Target, a DUF1048 domain-containing protein from Streptomyces: MSIQDIIEGKKQWRAHAARVKALPPDYRIVYQEVQKYLFKVGPISLPDGPLLPGIVDFFDGGVAGGKGVVELIGTDIAAFCDDLVKDSPTYADIYQASINAEPGTDEK

Starting minibinder, 87 residues: SAKELQRKIDKKAIKELEKLYKKVVKPVRKYIKEGGEENLNYGNLVLNQLEKEIFLRTNKQSAKVKRQALKLFDKIDDIKAEIEKLQ

Structure prediction before any mutation:
Amino acid sequence: MSIQDIIEGKKQWRAHAARVKALPPDYRIVYQEVQKYLFKVGPISLPDGPLLPGIVDFFDGGVAGGKGVVELIGTDIAAFCDDLVKDSPTYADIYQASINAEPGTDEK
Amino acid sequence: SAKELQRKIDKKAIKELEKLYKKVVKPVRKYIKEGGEENLNYGNLVLNQLEKEIFLRTNKQSAKVKRQALKLFDKIDDIKAEIEKLQ
């Protein structure tokens, strides 16, 4: 990761933010709460593409299907987010589990 | 010896991680200083990307290198906490 990658990545971030702004208001509010939650959790080891664009893709499907956001994900945003991450450990979780499984190797 | 070689490999890997961390955190600190939702949220995204890159560089390295990665993850979490307080 270079400084140029960070500068160029901001363009993709603006494009992503524009997709979020194009959502109906109920979806935008929920997306922002989901994004806050996921930033707090940290990066998870998903095998499939980027998580945040994937959530917008999922919401777009709900919009196209004529659903309100509550109909799509329910009333409990935290439960939705917990389900998103429950099977995908963060990279920190992976290392902590690896180190804990080999006790005593650190003490030398 | 093999232990001395491993120690040298670990030392170099840790030095490169610290170099990467400093290089990426510098623009993140700039985004935090400038503020605004776009900059603060992008700062969080870049910190997540940094954590992923640290993982990818270290997943086949020794436990000593992985412990350094965990220390950097803790420091990244502290920066994320600073961002959260501004939102």

The site is mostly helical. The target's N-terminal stretch, including M1, I6, K10 and W13, faces binder helices 1 and 2. The region around target F39 meets helix 2 and the end of helix 3, while target Y91, Y95 and I99 meet helices 2 and 3 and the loop between them. All structures and binding effects here are computed, and none has been measured. Each step mutates the working design, the best so far, and is compared with it.

Step 1 evaluates A63N, and the result is predicted to bind about as tightly as the working design. In helix 3, the alanine only grazes target I99. Asparagine reaches further, packing against I99 and hydrogen-bonding to target E102. Elsewhere some contacts form and others fade, including the hydrogen bond from binder K23 to target M1, so the gains may be offset. A63 stays.

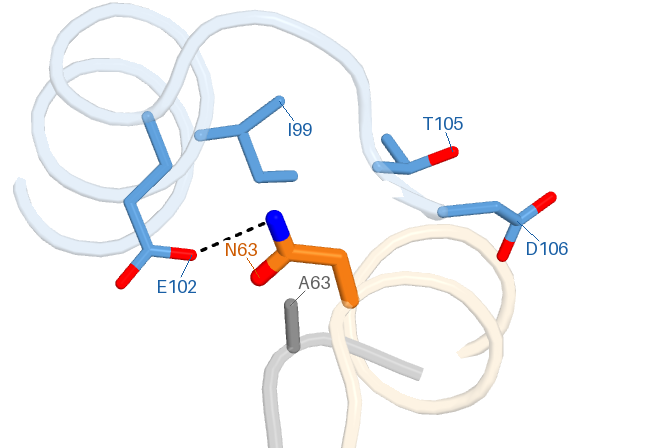
A63N with target I99, E102, T105 and D106, showing the old side chain in gray, the new one in orange and target residues in blue. Dashes in these pictures mark polar contacts in a single prediction; the discussion ignores those that don't recur across predictions.

Step 2 is F55M, which seems to hurt binding in the model. F55, in helix 2, lies against target Y91, I94 and Y95, an aromatic and aliphatic patch well suited to a ring. Methionine keeps both tyrosines but loses I94, and the backbone of binder T58 no longer hydrogen-bonds to target Y95. These losses may contribute, though they need not be the cause. F55 stays.

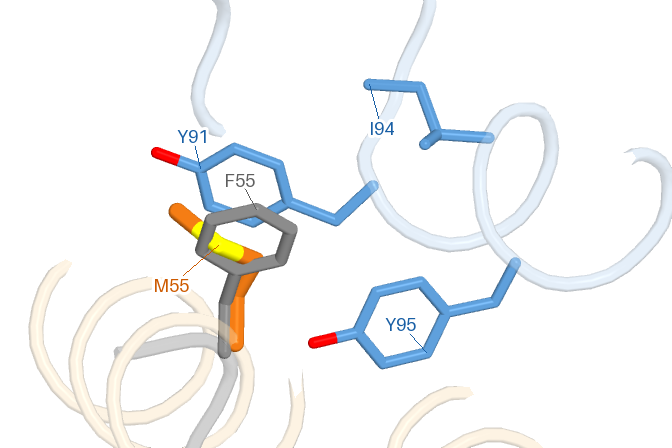
F55M with target Y91, I94 and Y95.

In step 3, the binder bearing Y42S is expected to stick less well than the working design. This helix 2 tyrosine packs against target I6, G9, K10 and W13 and hydrogen-bonds to the backbone of that helix. Serine makes no lasting contact. A glycine leaves a hollow on a helix surface that a ring can cover, and serine is probably too small to do so. The mutation is dropped.

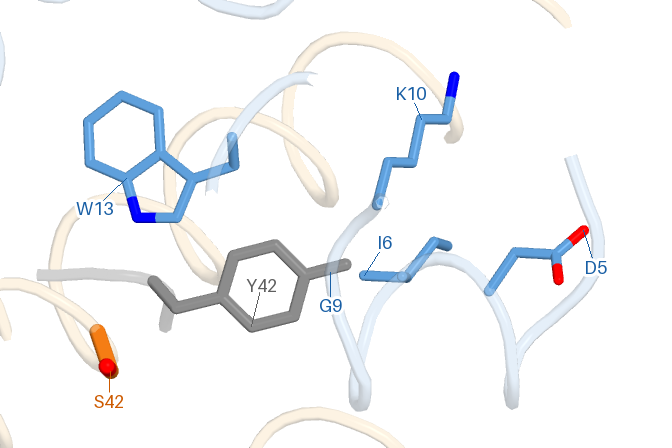
Y42S with target D5, I6, G9, K10 and W13.

Step 4 modifies the binder through R67Q, and predicted affinity holds about steady. The helix 3 arginine rests on target I99 and forms a salt bridge with target D106. Glutamine loses the bridge and only brushes I99. The charge pair appears dispensable, perhaps because water competes for it. With no gain, R67 stays.

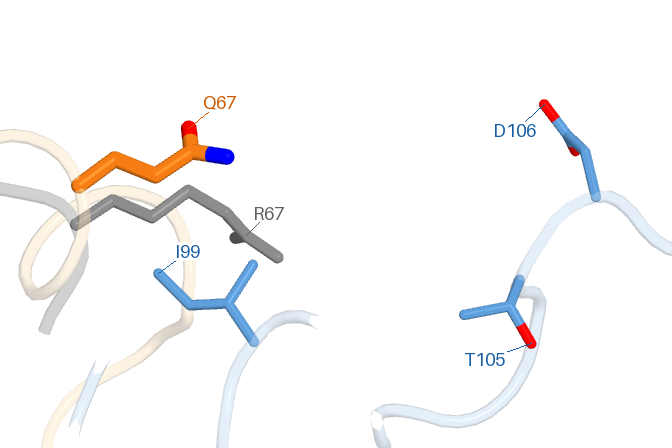
R67Q with target I99, T105 and D106.

According to the model, L45I in step 5 decreases binding. Both side chains pack from helix 2 against target W13 and F39, so the contacts do not explain the drop. Isoleucine branches closer to the backbone and is somewhat less favorable in a helix, which could spoil the fit against these rings. L45 is retained.

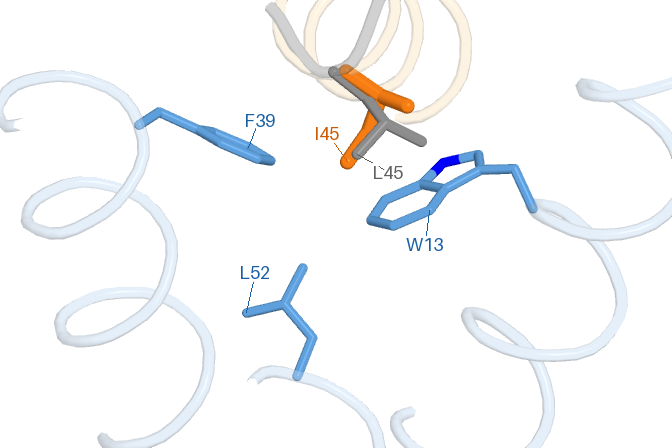
L45I with target W13, F39 and L52.

Step 6 pairs R67S with K80F, both in helix 3, and the predicted interface is far poorer. The model cannot place this binder reliably, so there are no new contacts to read. Serine cannot form the salt bridge to target D106, and phenylalanine cannot replace the lysine's hydrogen bond to the backbone of target F39. The tolerance of R67Q casts suspicion on K80F, but neither mutation is tested alone. Both are dropped.

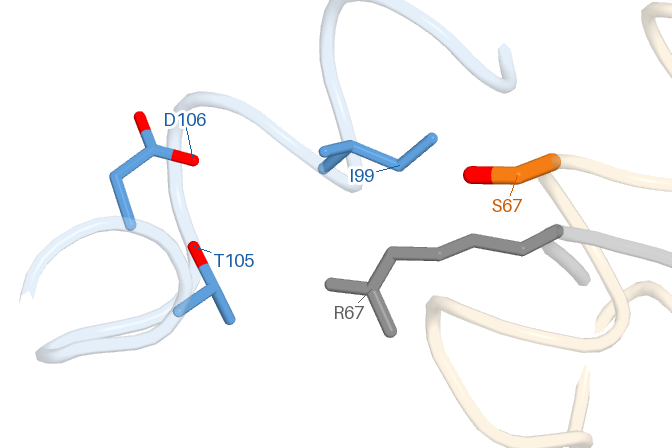
R67S with target I99, T105 and D106.

Step 7 evaluates F55Q, giving a binder computed to be about as tight as the working design. Like methionine, glutamine keeps target Y91 and Y95 and loses I94, and the backbone bond from binder T58 to target Y95 again disappears. Those losses therefore do not necessarily weaken predicted binding, and the contacts leave the difference from methionine unexplained. F55 stays.

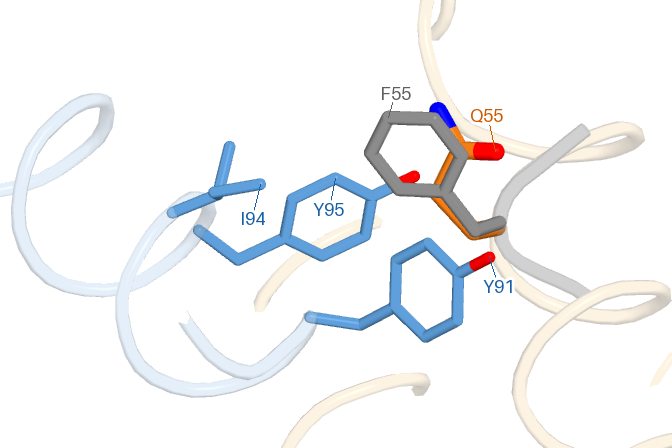
F55Q with target Y91, I94 and Y95.

Step 8 is Q49Y, which appears to hurt predicted binding. The helix 2 glutamine touches target M1. Tyrosine keeps that contact, reaches target P47 and D48, and hydrogen-bonds to the P47 backbone. The added contacts do not account for the result, although a rigid ring might fit awkwardly against this loop. The mutation is dropped.

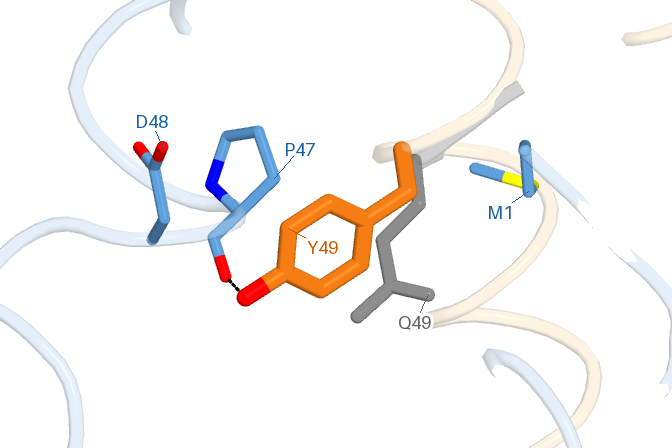
Q49Y with target M1, P47 and D48.

In step 9, the binder bearing Y42F and T58Y, both in helix 2, is predicted to stick about as well as the working design. F42 loses the tyrosine's hydrogen bonding but still covers target I6, G9, K10 and W13. Y58 keeps only its backbone bond to target Y95, giving up threonine's side-chain bond and packing. Set beside Y42S, this suggests that the ring matters more than the hydroxyl, though the two mutations could mask each other. Neither is kept.

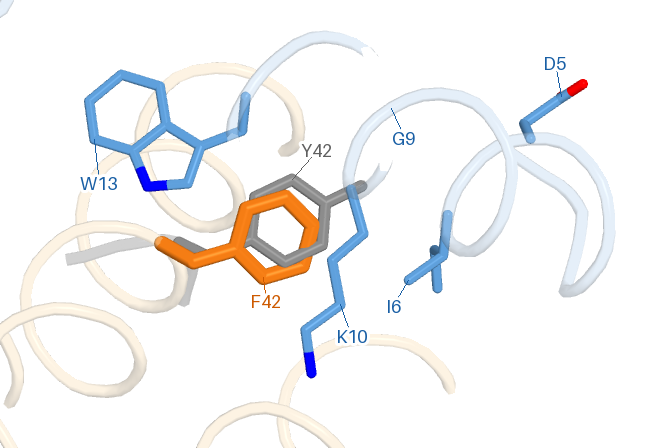
Y42F with target D5, I6, G9, K10 and W13.

Step 10 introduces K23R in helix 1, and computed affinity is about level. Arginine preserves the positive charge and the hydrogen bond to the backbone of target M1, while losing lysine's packing against target I3. Either long, basic side chain seems able to serve here. K23 stays.

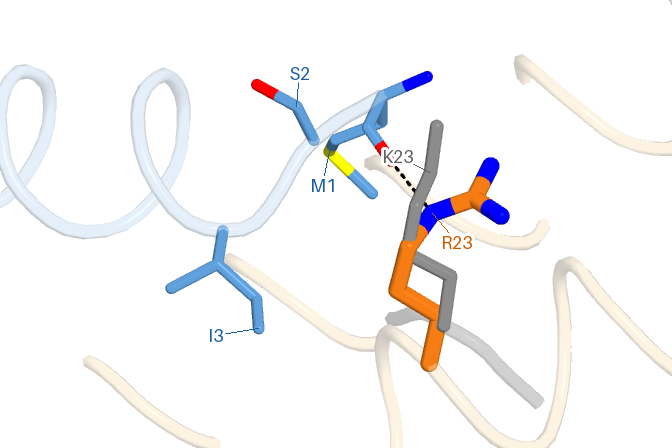
K23R with target M1, S2 and I3.

In the model, N59T in step 11 leaves binding essentially unaffected. This residue sits in the loop between helices 2 and 3. Threonine loses asparagine's packing against target Y95 but keeps the hydrogen bond to it. That bond comes from the binder's backbone, which may explain why the swap is tolerated. N59 stays.

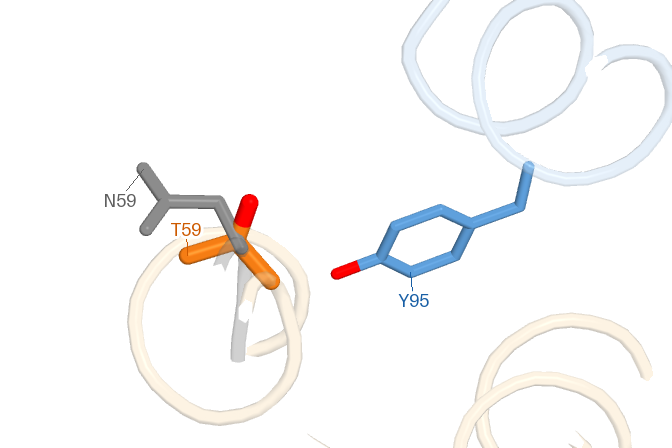
N59T with target Y95.

Step 12 combines Y31F with A63N, and the predicted interface is better. In helix 1, F31 packs against target I6 and K10 as the tyrosine did. N63 replaces alanine's glancing contact with packing on target I99 and D106, and hydrogen-bonds to target T105 and the E102 backbone. An amide suits this polar stretch, yet A63N alone made little difference, so the gain may come from Y31F or from the combination. Both enter the working design.

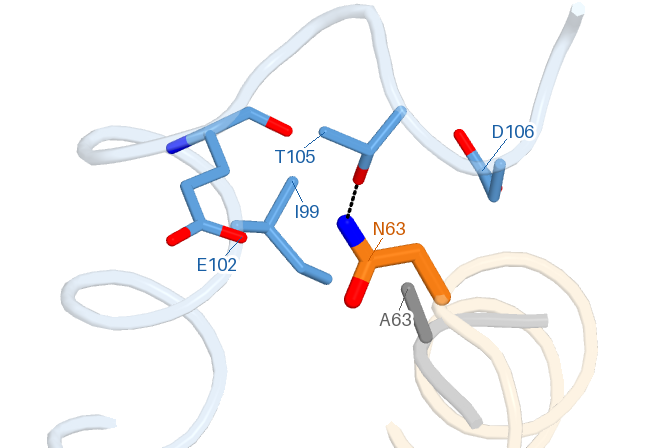
A63N with target I99, E102, T105 and D106.

Step 13 evaluates N41M with K66N, and the result is predicted to be a far looser binder. In helix 2, M41 adds target F39 to the asparagine's contact with W13. In helix 3, N66 keeps the lysine's contact with target Y95 and adds I99. However, binder N48 loses its hydrogen bond and packing with target F39, and binder N59 loses its backbone bond to target Y95. Disturbing these neighbors may outweigh the local gains, but the blame cannot be assigned to either mutation. Both are dropped.

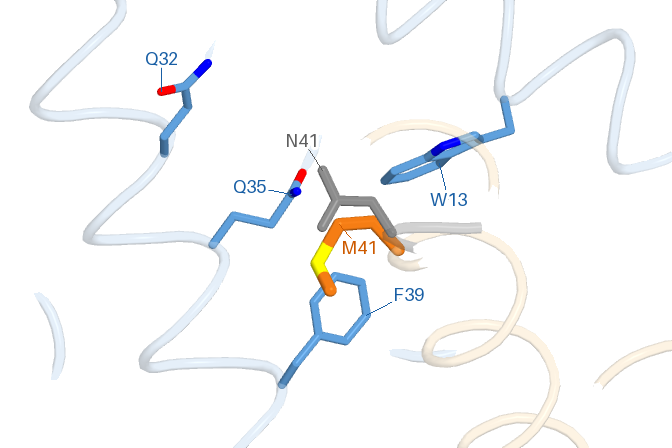
N41M with target W13, Q32, Q35 and F39.

Step 14 is F31M, which seems to matter little for modelled binding. The ring packs against target I6 and K10, whereas methionine scarcely reaches I6. Binder K23 and V24 also lose packing on target I3 and I6, respectively. Close packing from position 31 thus appears optional. F31 stays.

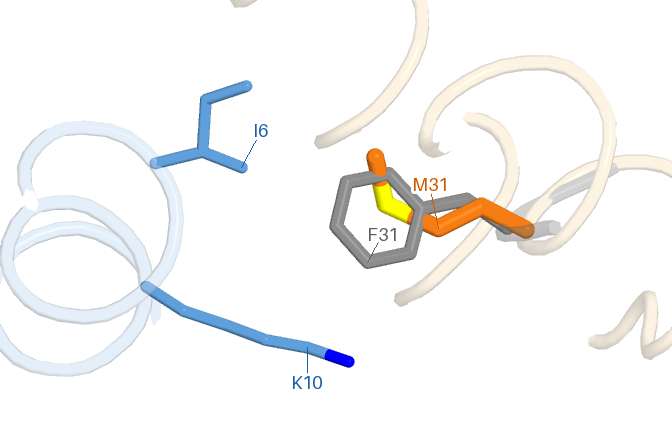
F31M with target I6 and K10.

In step 15, the binder bearing N44A is expected to stick better than the working design. Asparagine and alanine both touch target F39, and no other contact changes, so the contacts offer no explanation. Alanine favors a helix much more than asparagine does and puts a nonpolar methyl beside the ring. It may steady helix 2 and avoid the cost of burying an amide. N44A is carried forward.

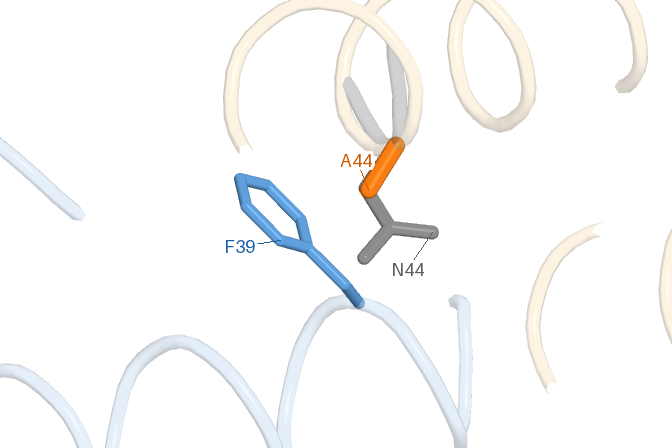
N44A with target F39.

Step 16 shortens a helix 2 side chain through E53D, and predicted affinity hardly moves. Glutamate packs against target M1, while aspartate hydrogen-bonds to its backbone. The charge is preserved, and one contact with the probably mobile N-terminus seems as useful as the other. E53 stays.

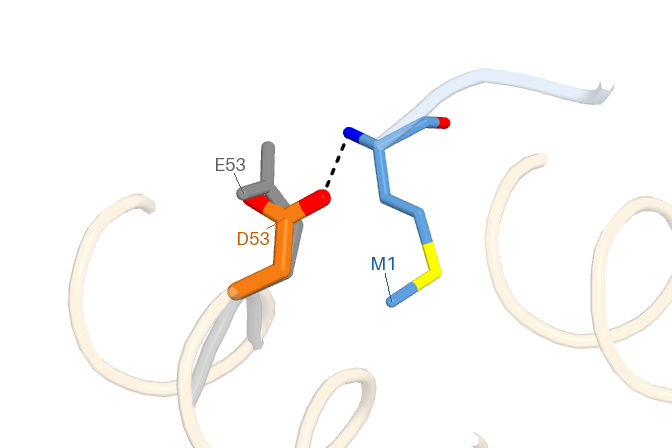
E53D with target M1.

According to the model, Q49L in step 17 increases binding. The side chain leaves target M1 and packs against target P47 and D48. Leucine offers a nonpolar surface to the proline ring and sits well in a helix. Tyrosine reached the same residues and fared worse, on an earlier working design, so a moderate size and aliphatic shape probably matter more than simply reaching the loop. Q49L joins the working design.

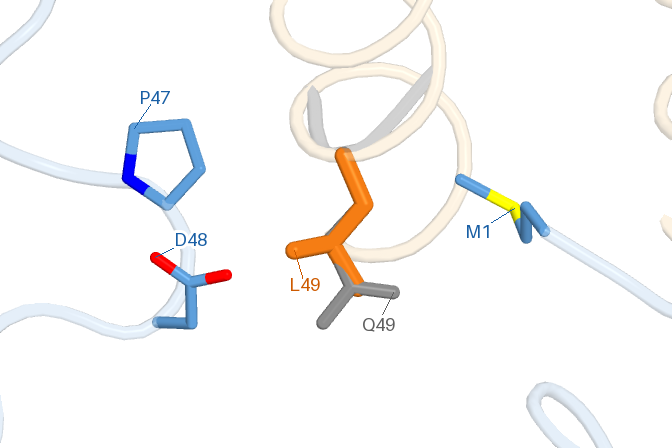
Q49L with target M1, P47 and D48.

Step 18 makes F55A, and the predicted interface is far poorer. Alanine keeps its contact with target Y91 and its backbone bond to target Y95, but no longer packs against I94 or Y95. Binder T58 loses its backbone bond too, as it did with methionine and glutamine. Of the three replacements, only alanine gives up packing on Y95, which plausibly explains the much larger penalty. F55 stays.

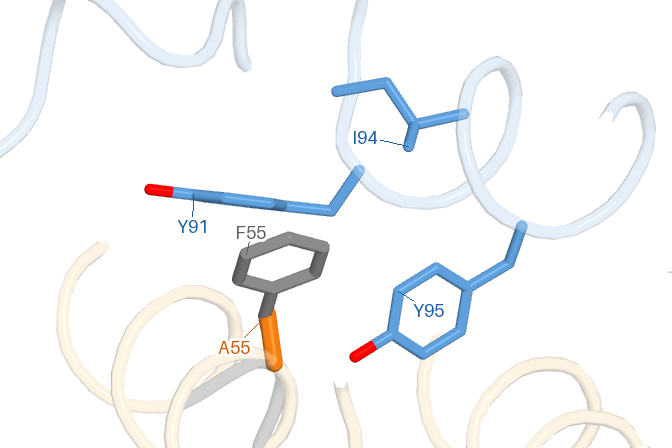
F55A with target Y91, I94 and Y95.

Step 19 evaluates E51L in helix 2, and the binder is predicted to be about as tight as the working design. Glutamate and leucine both lie against target Y91, while binder P27 loses its contact with target I3. The carbon stem of glutamate may already supply the useful packing, leaving little for a more hydrophobic residue to add. E51 stays.

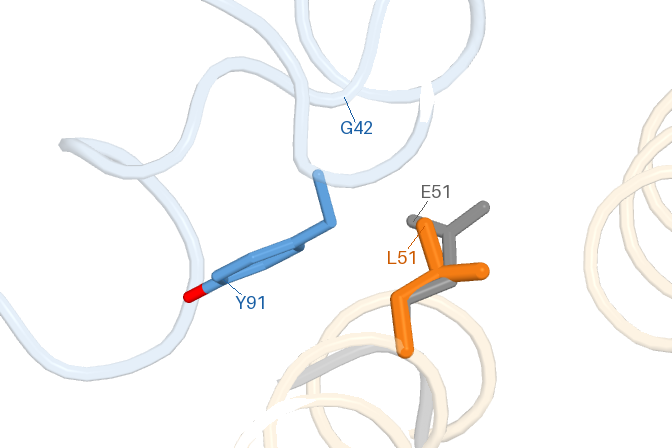
E51L with target G42 and Y91.

The best design overall carries Y31F, N44A, Q49L and A63N. It is predicted to bind far better than the starting design, and its interface is modelled with confidence.

Final sequence: SAKELQRKIDKKAIKELEKLYKKVVKPVRKFIKEGGEENLNYGALVLNLLEKEIFLRTNKQSNKVKRQALKLFDKIDDIKAEIEKLQ

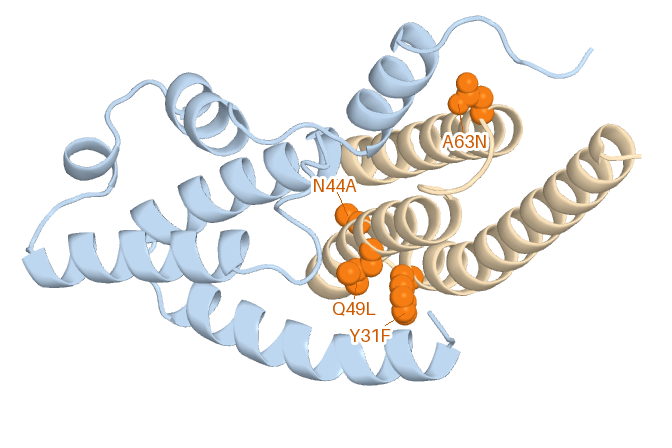
The final complex, with the target in pale blue, the binder in pale orange and side chains that differ from the start as orange spheres.

Against this target, the predictions favor well-fitted side chains along binder helix 2. Position 42 wants an aromatic ring over target I6, G9, K10 and W13. Position 45 prefers leucine to isoleucine against target W13 and F39, and position 44 prefers alanine to asparagine beside that phenylalanine. Position 49 does best with leucine against target P47 and D48. Position 55 needs enough length to pack on target Y95, although length alone is not sufficient: phenylalanine and glutamine serve, while methionine falls short. Binder T58, N59, K66, A69, L70 and F73 complete the surroundings of that tyrosine.

Outside helix 2, the predictions favor F31 and N63 as a pair, with the amide facing target E102. They tolerate the substitutions tried at binder positions 23, 51, 53 and 59, as well as methionine at 31 and glutamine at 67. They argue against serine at 42, alanine at 55, tyrosine at 49, and the combinations R67S with K80F and N41M with K66N. Extra contacts alone do not reliably improve predicted binding, so the shape of a side chain and its effect on its neighbors deserve as much attention as what it touches.